# A minibinder against a tautomerase cis-CaaD-like protein

## The starting design

The target is a tautomerase cis-CaaD-like domain-containing protein from Mycosphaerellales, and the starting design is a 70-residue minibinder. Every structure and outcome here is computed, and none has been measured.

Target sequence: MPTYVVTHHTNRLQPAQKTNIVQAITQIHSQEGRAPQYLVQVIFNPIPPGDWFINARPVPADQIWIRGDIRPGRTEEQKNRLCERMTAECAAAVGIEGSFVWVYIVDADKTSEFGKVLPKPGEEAKWLEEIDGSVRERYGF

Starting binder: MSPAERAEDARLEAFISRLLDNVSSNPKAFRNLARVLPDKMSDLSPASKERVREKARGIAASLGLTDVKV

Structure prediction before any mutation:
Amino acid sequence: MPTYVVTHHTNRLQPAQKTNIVQAITQIHSQEGRAPQYLVQVIFNPIPPGDWFINARPVPADQIWIRGDIRPGRTEEQKNRLCERMTAECAAAVGIEGSFVWVYIVDADKTSEFGKVLPKPGEEAKWLEEIDGSVRERYGF
Amino acid sequence: MSPAERAEDARLEAFISRLLDNVSSNPKAFRNLARVLPDKMSDLSPASKERVREKARGIAASLGLTDVKV
């Protein structure tokens, strides 16, 4: 149910590094959010050099920004742990220092997935049971 | 453990081992990973946890870090 967008410099991440990041994000969210791994979406957003700044300066080649839009209802402590783990584990997945990694976690109040509007937080189990078999087959779940 | 549980445990251990390899020559990155390693290992079997800890201790020693606990 969450979507994570990983912003990085064009060509900075090799395919194996992308796979490591996907595995880290999916596992972190599953452990901390207690959500099935098959509901985690991860997108890589390449940015050309010269289009990305911090303090009005071009960011380092190693800069990473992870934005997660997640279901509401988590405590501040749970979100802090998501940020801490995303930072440390995604940095390790790339082999860089954690100081290059920014993580934003945002509650998404209204979403639709697989063509269906999600219910109130805490009512996801019934919604999950209604996912069509053809959709399950398409994504391998 | 069932065969499925053993397979998942092994897959997670292998992934954590890969992360450790990626930071094995970078003290700052290793320290950052070590800080969250207990949380990441939480679902591992006791035997898999010990193998991960042993590997992490070996990296700490090779980096000359005596104050890192795993």

Two binder helices lie across a mostly helical site. On helix 1, L12 rests against target Q27, and F15 against target N20, Q23 and A24. Binder L19, V23 and L33 gather around target A92, while binder N22 hydrogen-bonds to the backbone of target A92 and A93.

Helix 2 faces a more charged surface. Binder K28 lies against target E97, V36 against target E84, R85, A88 and E89, and D39 and K40 near target R85. In the following loop, binder D43 hydrogen-bonds to target Q31. All mutations are in the binder, each made on the running best.

## Trial 1: N32A

For the binder carrying N32A, predicted association with the target is on par with the starting design. Binder N32, on helix 2, only grazes target A88 and G98, and alanine still brushes A88. There seems to be little to lose, and the starting design remains the running best.

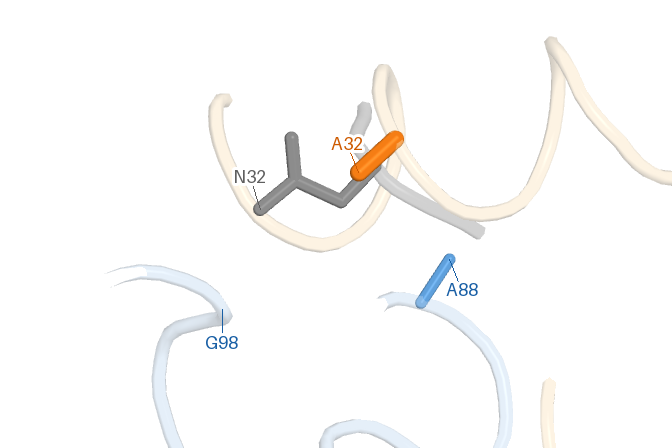
N32A beside target A88 and G98, with the old side chain gray, the new one orange and target residues blue. Each close-up shows one of several predicted models, with close polar atoms joined by dashes; the text follows the consensus of the predictions, so the two can differ.

## Trial 2: L33N

Consider L33N. Relative to the running best, computed affinity is greatly lowered. Binder L33 packs against target A92 from helix 2, whereas the asparagine variant cannot be placed reliably. A shorter, polar amide is probably a poor partner for alanine's methyl group, which offers no hydrogen bond to replace those with water. Leucine stays.

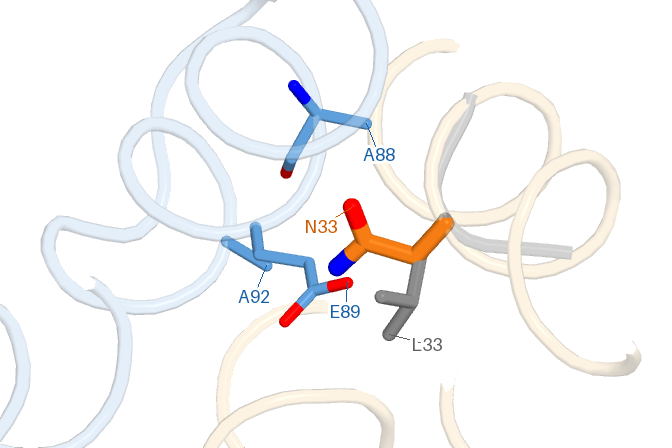
L33N superimposed on the earlier pose, with target A88, E89 and A92.

## Trial 3: L19V

With L19V under evaluation, the result is a looser predicted binder than the running best. Valine keeps leucine's contacts with target A92 and A93 and adds target N20, but binder F15 loses its own contact with N20. Valine is shorter and less suited to helices, so it may seat helix 1 less well. It is set aside.

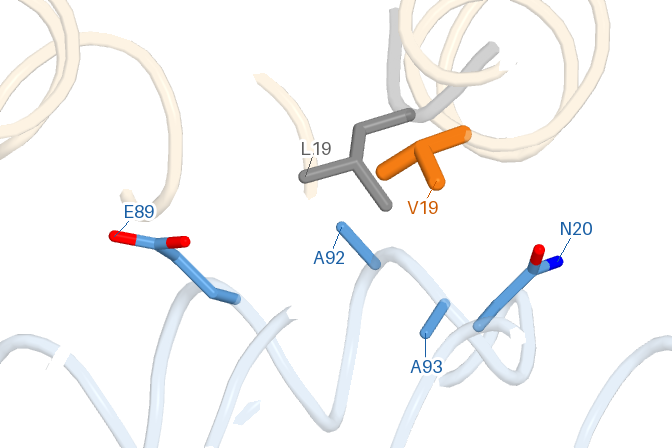
L19V with target N20, E89, A92 and A93.

## Trial 4: V36D

In silico, V36D should lower affinity for the target sharply. Binder V36 nestles among target E84, R85, A88 and E89, and no dependable arrangement emerges with aspartate. These target residues probably offer a nonpolar seat through their carbon atoms, where a carboxylate would have to shed water near like charges. Valine is retained.

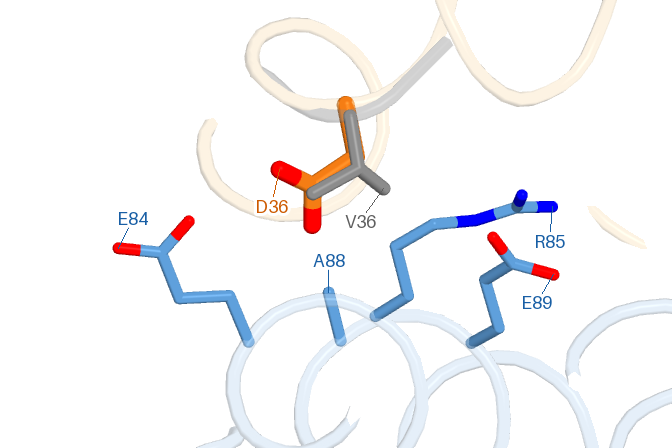
V36D overlaid on the earlier pose, with target E84, R85, A88 and E89.

## Trial 5: F15M/V36E

The F15M/V36E pair severely compromises predicted affinity and is dropped. It alters both the ring lying against target N20, Q23 and A24 and the valine beside target A88, and the binding geometry becomes uncertain. Another acid at binder position 36 is the likely cause, although the methionine's effect cannot be separated.

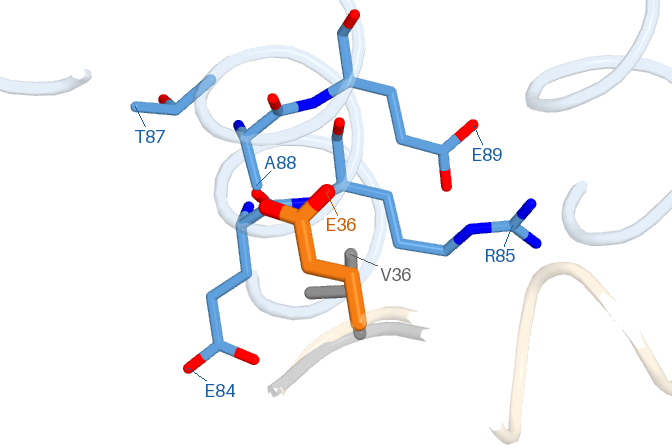
V36E placed on the earlier pose, with target E84, R85, A88 and E89.

## Trial 6: V36D/K40R

Grafting V36D/K40R onto the running best greatly loosens its modelled grip. Arginine preserves the charge with which binder K40 pairs with target E89, but the complex is too uncertain for new contacts to be read. Since V36D alone does similar damage, this shows only that arginine does not rescue it. Neither mutation is kept.

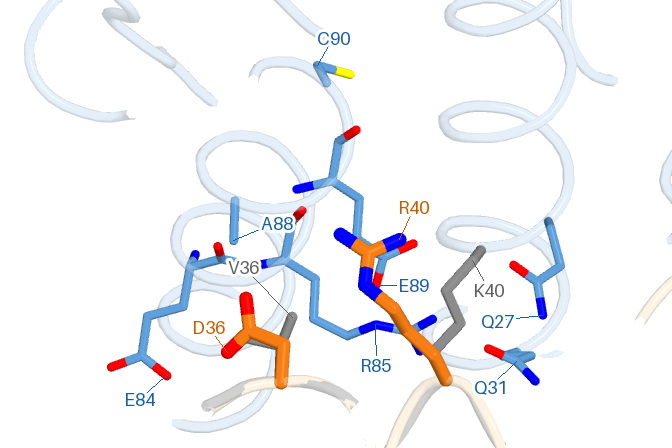
V36D/K40R superimposed on the earlier pose, with target Q27, Q31, E84, R85, A88 and E89.

## Trial 7: L12Y/L19S

For the binder carrying L12Y/L19S, predicted association is strongly disfavored relative to the running best. Binder L12 originally meets target Q27, and binder L19 covers target A92 and A93; the variant has no trustworthy placement. A small, polar serine plausibly weakens the nonpolar cluster, though the bulky tyrosine may contribute. Both leucines stay.

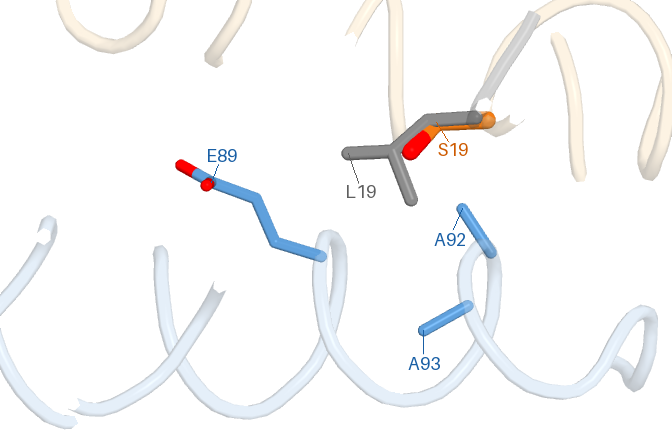
L19S with target E89, A92 and A93.

## Trial 8: K40A

Consider K40A. Relative to the running best, predicted affinity is greatly raised. Binder K40 has backbone hydrogen bonds with target Q27 and Q31, further contact with Q27 and a salt bridge with target E89, but it also lies near the positive target R85. Alanine only skims Q31, R85 and E89, while binder L19 gains packing against E89.

Relief from repulsion, and from the cost of confining a long charged chain, may outweigh the lost bonds. The K40A design becomes the running best.

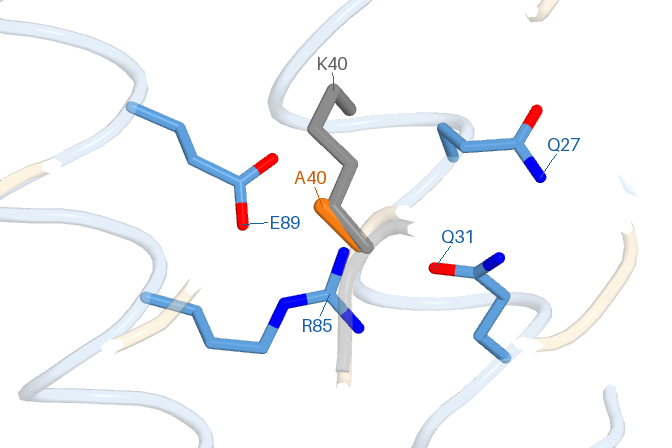
K40A with target Q27, Q31, R85 and E89.

## Trial 9: V23W

The mutation under evaluation is V23W, and the result is expected to bind far more loosely than the running best. Binder V23, on helix 1, sits against target A92, and with tryptophan no convincing complex is found. The large indole probably cannot fit in valine's space, and the mutation is discarded.

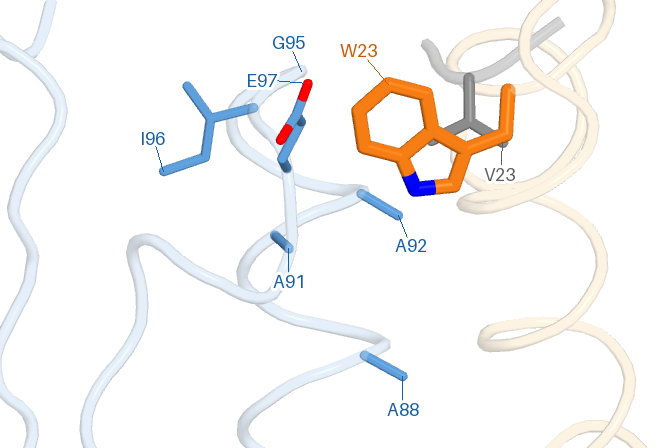
V23W with target A88, A91, A92, G95, I96 and E97.

## Trial 10: E8K

In silico, E8K should not appreciably alter affinity. Neither residue at this helix 1 position keeps a steady contact with the target, which may explain why charge reversal is tolerated. Binder S42 gains a hydrogen bond to target Q31 without evident benefit, and E8K is not carried forward.

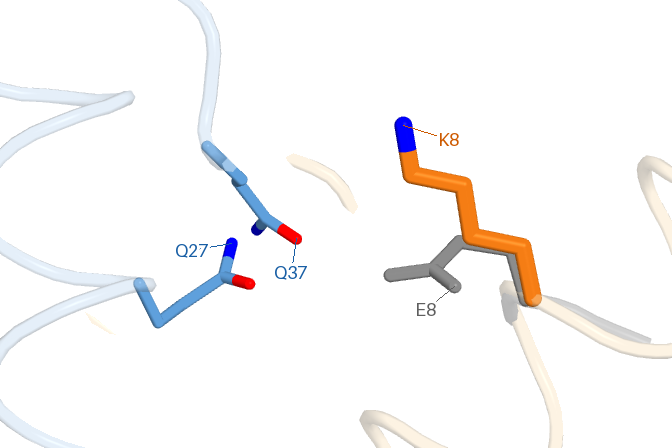
E8K with target Q27 and Q37.

## Trial 11: A40D

The A40D mutation badly compromises computed affinity. Where alanine makes only glancing contact, aspartate forms a salt bridge with target R85 but presses against the negative target E89, and binder V36 loses its contact with E89. This mirrors the original lysine: apparently either charge finds a partner here only by approaching a like charge. Alanine stays.

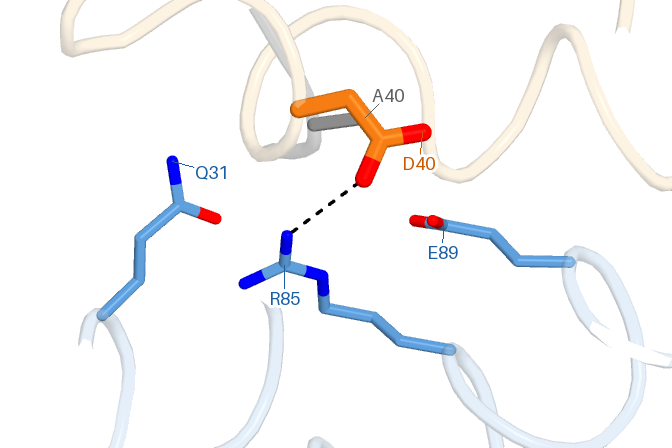
A40D with target Q31, R85 and E89.

## Trial 12: D39Y

Grafting D39Y onto the running best improves its predicted grip. Binder D39 lies against target R85 but close to the negative target E32. Tyrosine keeps the R85 contact, removes the like charge and reaches target R81. Aromatic rings pack well against arginine, so both added packing and reduced repulsion may help. The running best is now D39Y/K40A.

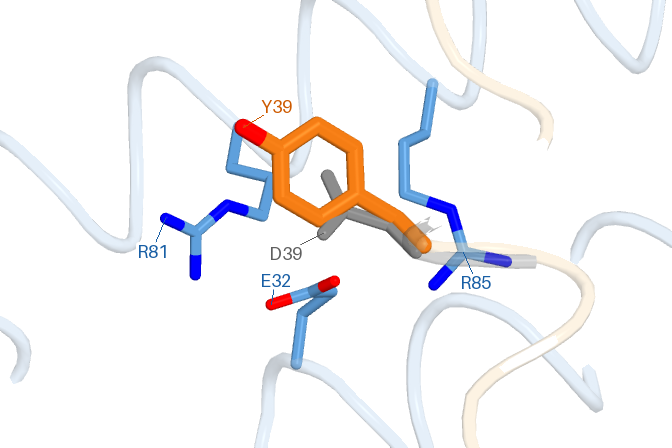
D39Y with target E32, R81 and R85.

## Trial 13: A29Y

For the binder carrying A29Y, modelled association is about level with the running best. Binder A29, on helix 2, scarcely reaches target I96 and E97. Tyrosine lies along the target loop from G95 to E97, and binder N32 gains packing on target A88. The contacts do not explain why this brings no gain, and alanine is retained.

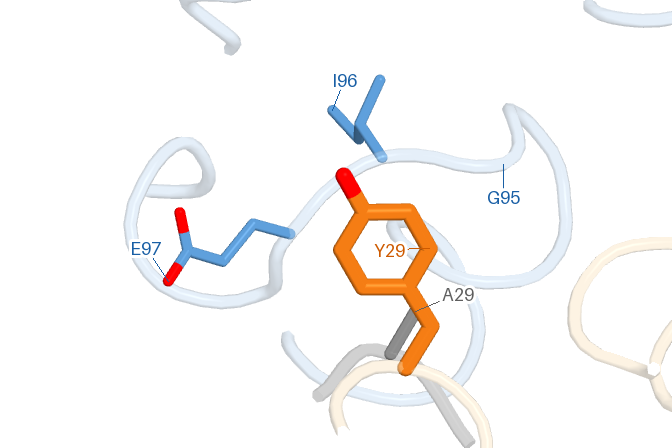
A29Y with target G95, I96 and E97.

## Trial 14: F15L/N32D

Consider F15L/N32D. Relative to the running best, expected affinity is raised. Leucine keeps only target Q23 from the patch that phenylalanine covers. Binder N32 by now hydrogen-bonds to the backbone of target G98, and aspartate does likewise. Elsewhere, binder A29 gains contact with target E97, and binder L33 with target E89.

Helix 2 may be settling more snugly, but neither mutation can be credited alone. Both join the running best.

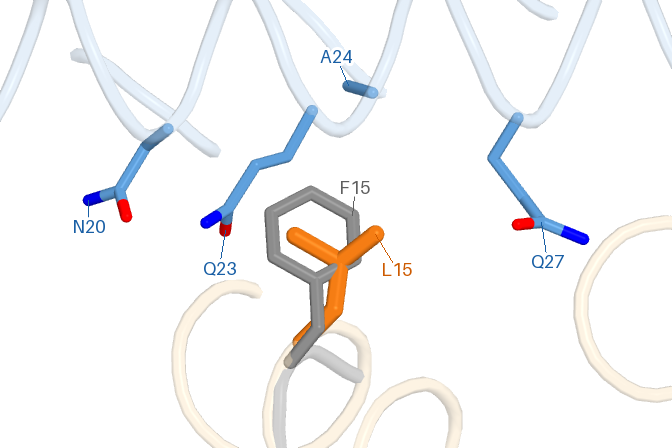
F15L with target N20, Q23, A24 and Q27.

## Trial 15: L12M/L19A

Evaluating L12M/L19A gives a looser predicted binder than the running best. Methionine preserves the contact with target Q27. Binder L19 covers target E89, A92 and A93, whereas alanine merely brushes A92. Binder L15 gains target Q27, but binder L33 loses target E89. Lost bulk at position 19 would fit the valine and serine results, although it is not isolated here. The pair is dropped.

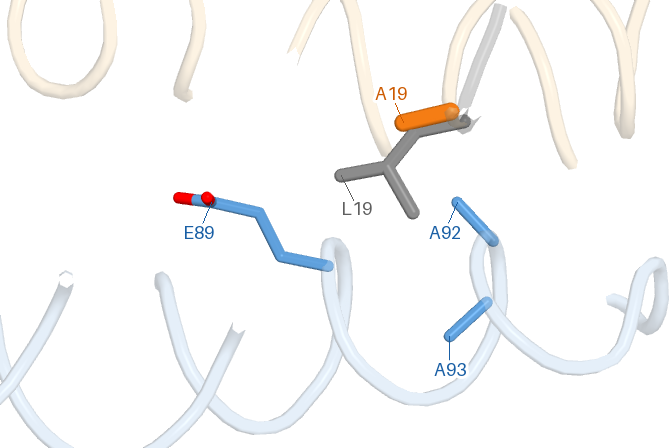
L19A with target E89, A92 and A93.

## Trial 16: R18F

In silico, R18F should lower affinity for the target. In the running best, R18 on helix 1 hydrogen-bonds to target N20 and Q23. Phenylalanine rests against N20 but cannot donate such bonds to these amides, which probably accounts for the loss. Arginine stays.

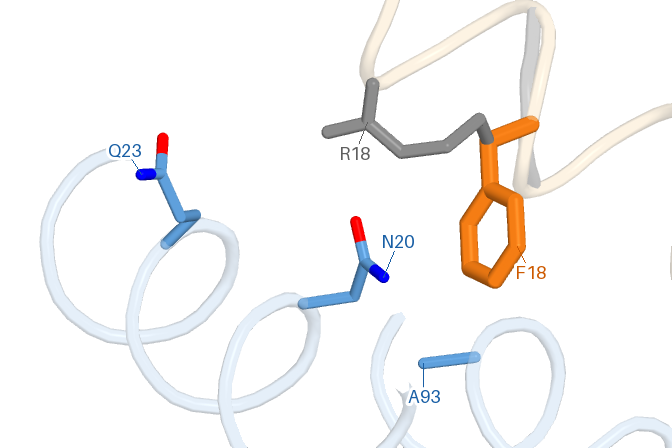
R18F with target N20, Q23 and A93.

## The final design: F15L/N32D/D39Y/K40A

The overall best carries F15L/N32D/D39Y/K40A. It is predicted to bind far better than the starting design, with a confidently modelled interface.

Final binder: MSPAERAEDARLEALISRLLDNVSSNPKAFRDLARVLPYAMSDLSPASKERVREKARGIAASLGLTDVKV

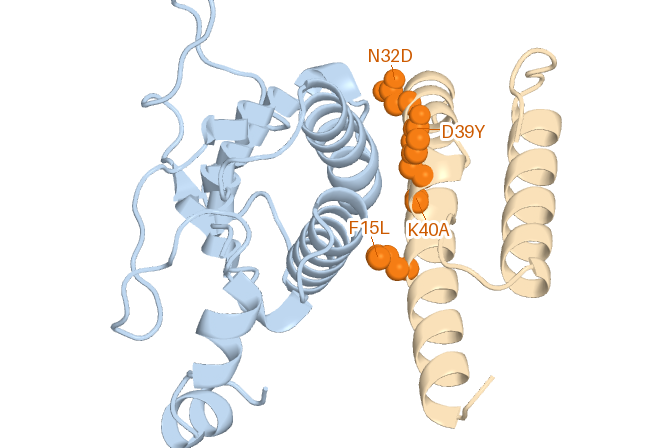
The final complex, with the target pale blue, the binder pale orange and side chains that differ from the start as orange spheres.

## What this target wants from a binder

The predictions favor a core of medium-sized aliphatic side chains: binder L19, V23 and L33 around target A92, and binder V36 beside target A88. They disfavor designs with a shorter residue at 19, tryptophan at 23, asparagine at 33 or an acid at 36.

Where the target mixes charges, they favor neutral binder residues: alanine over lysine or aspartate at 40, beside target R85 and E89, and tyrosine at 39, against target R81 and R85. A salt bridge that also brings like charges together appears to be a poor trade.

Around this core, they favor a hydrogen-bond donor such as arginine at binder position 18, facing target N20 and Q23, and binder L15 and D32 as a pair. Lysine at binder position 8 and tyrosine at 29 are tolerated, but neither improves predicted binding.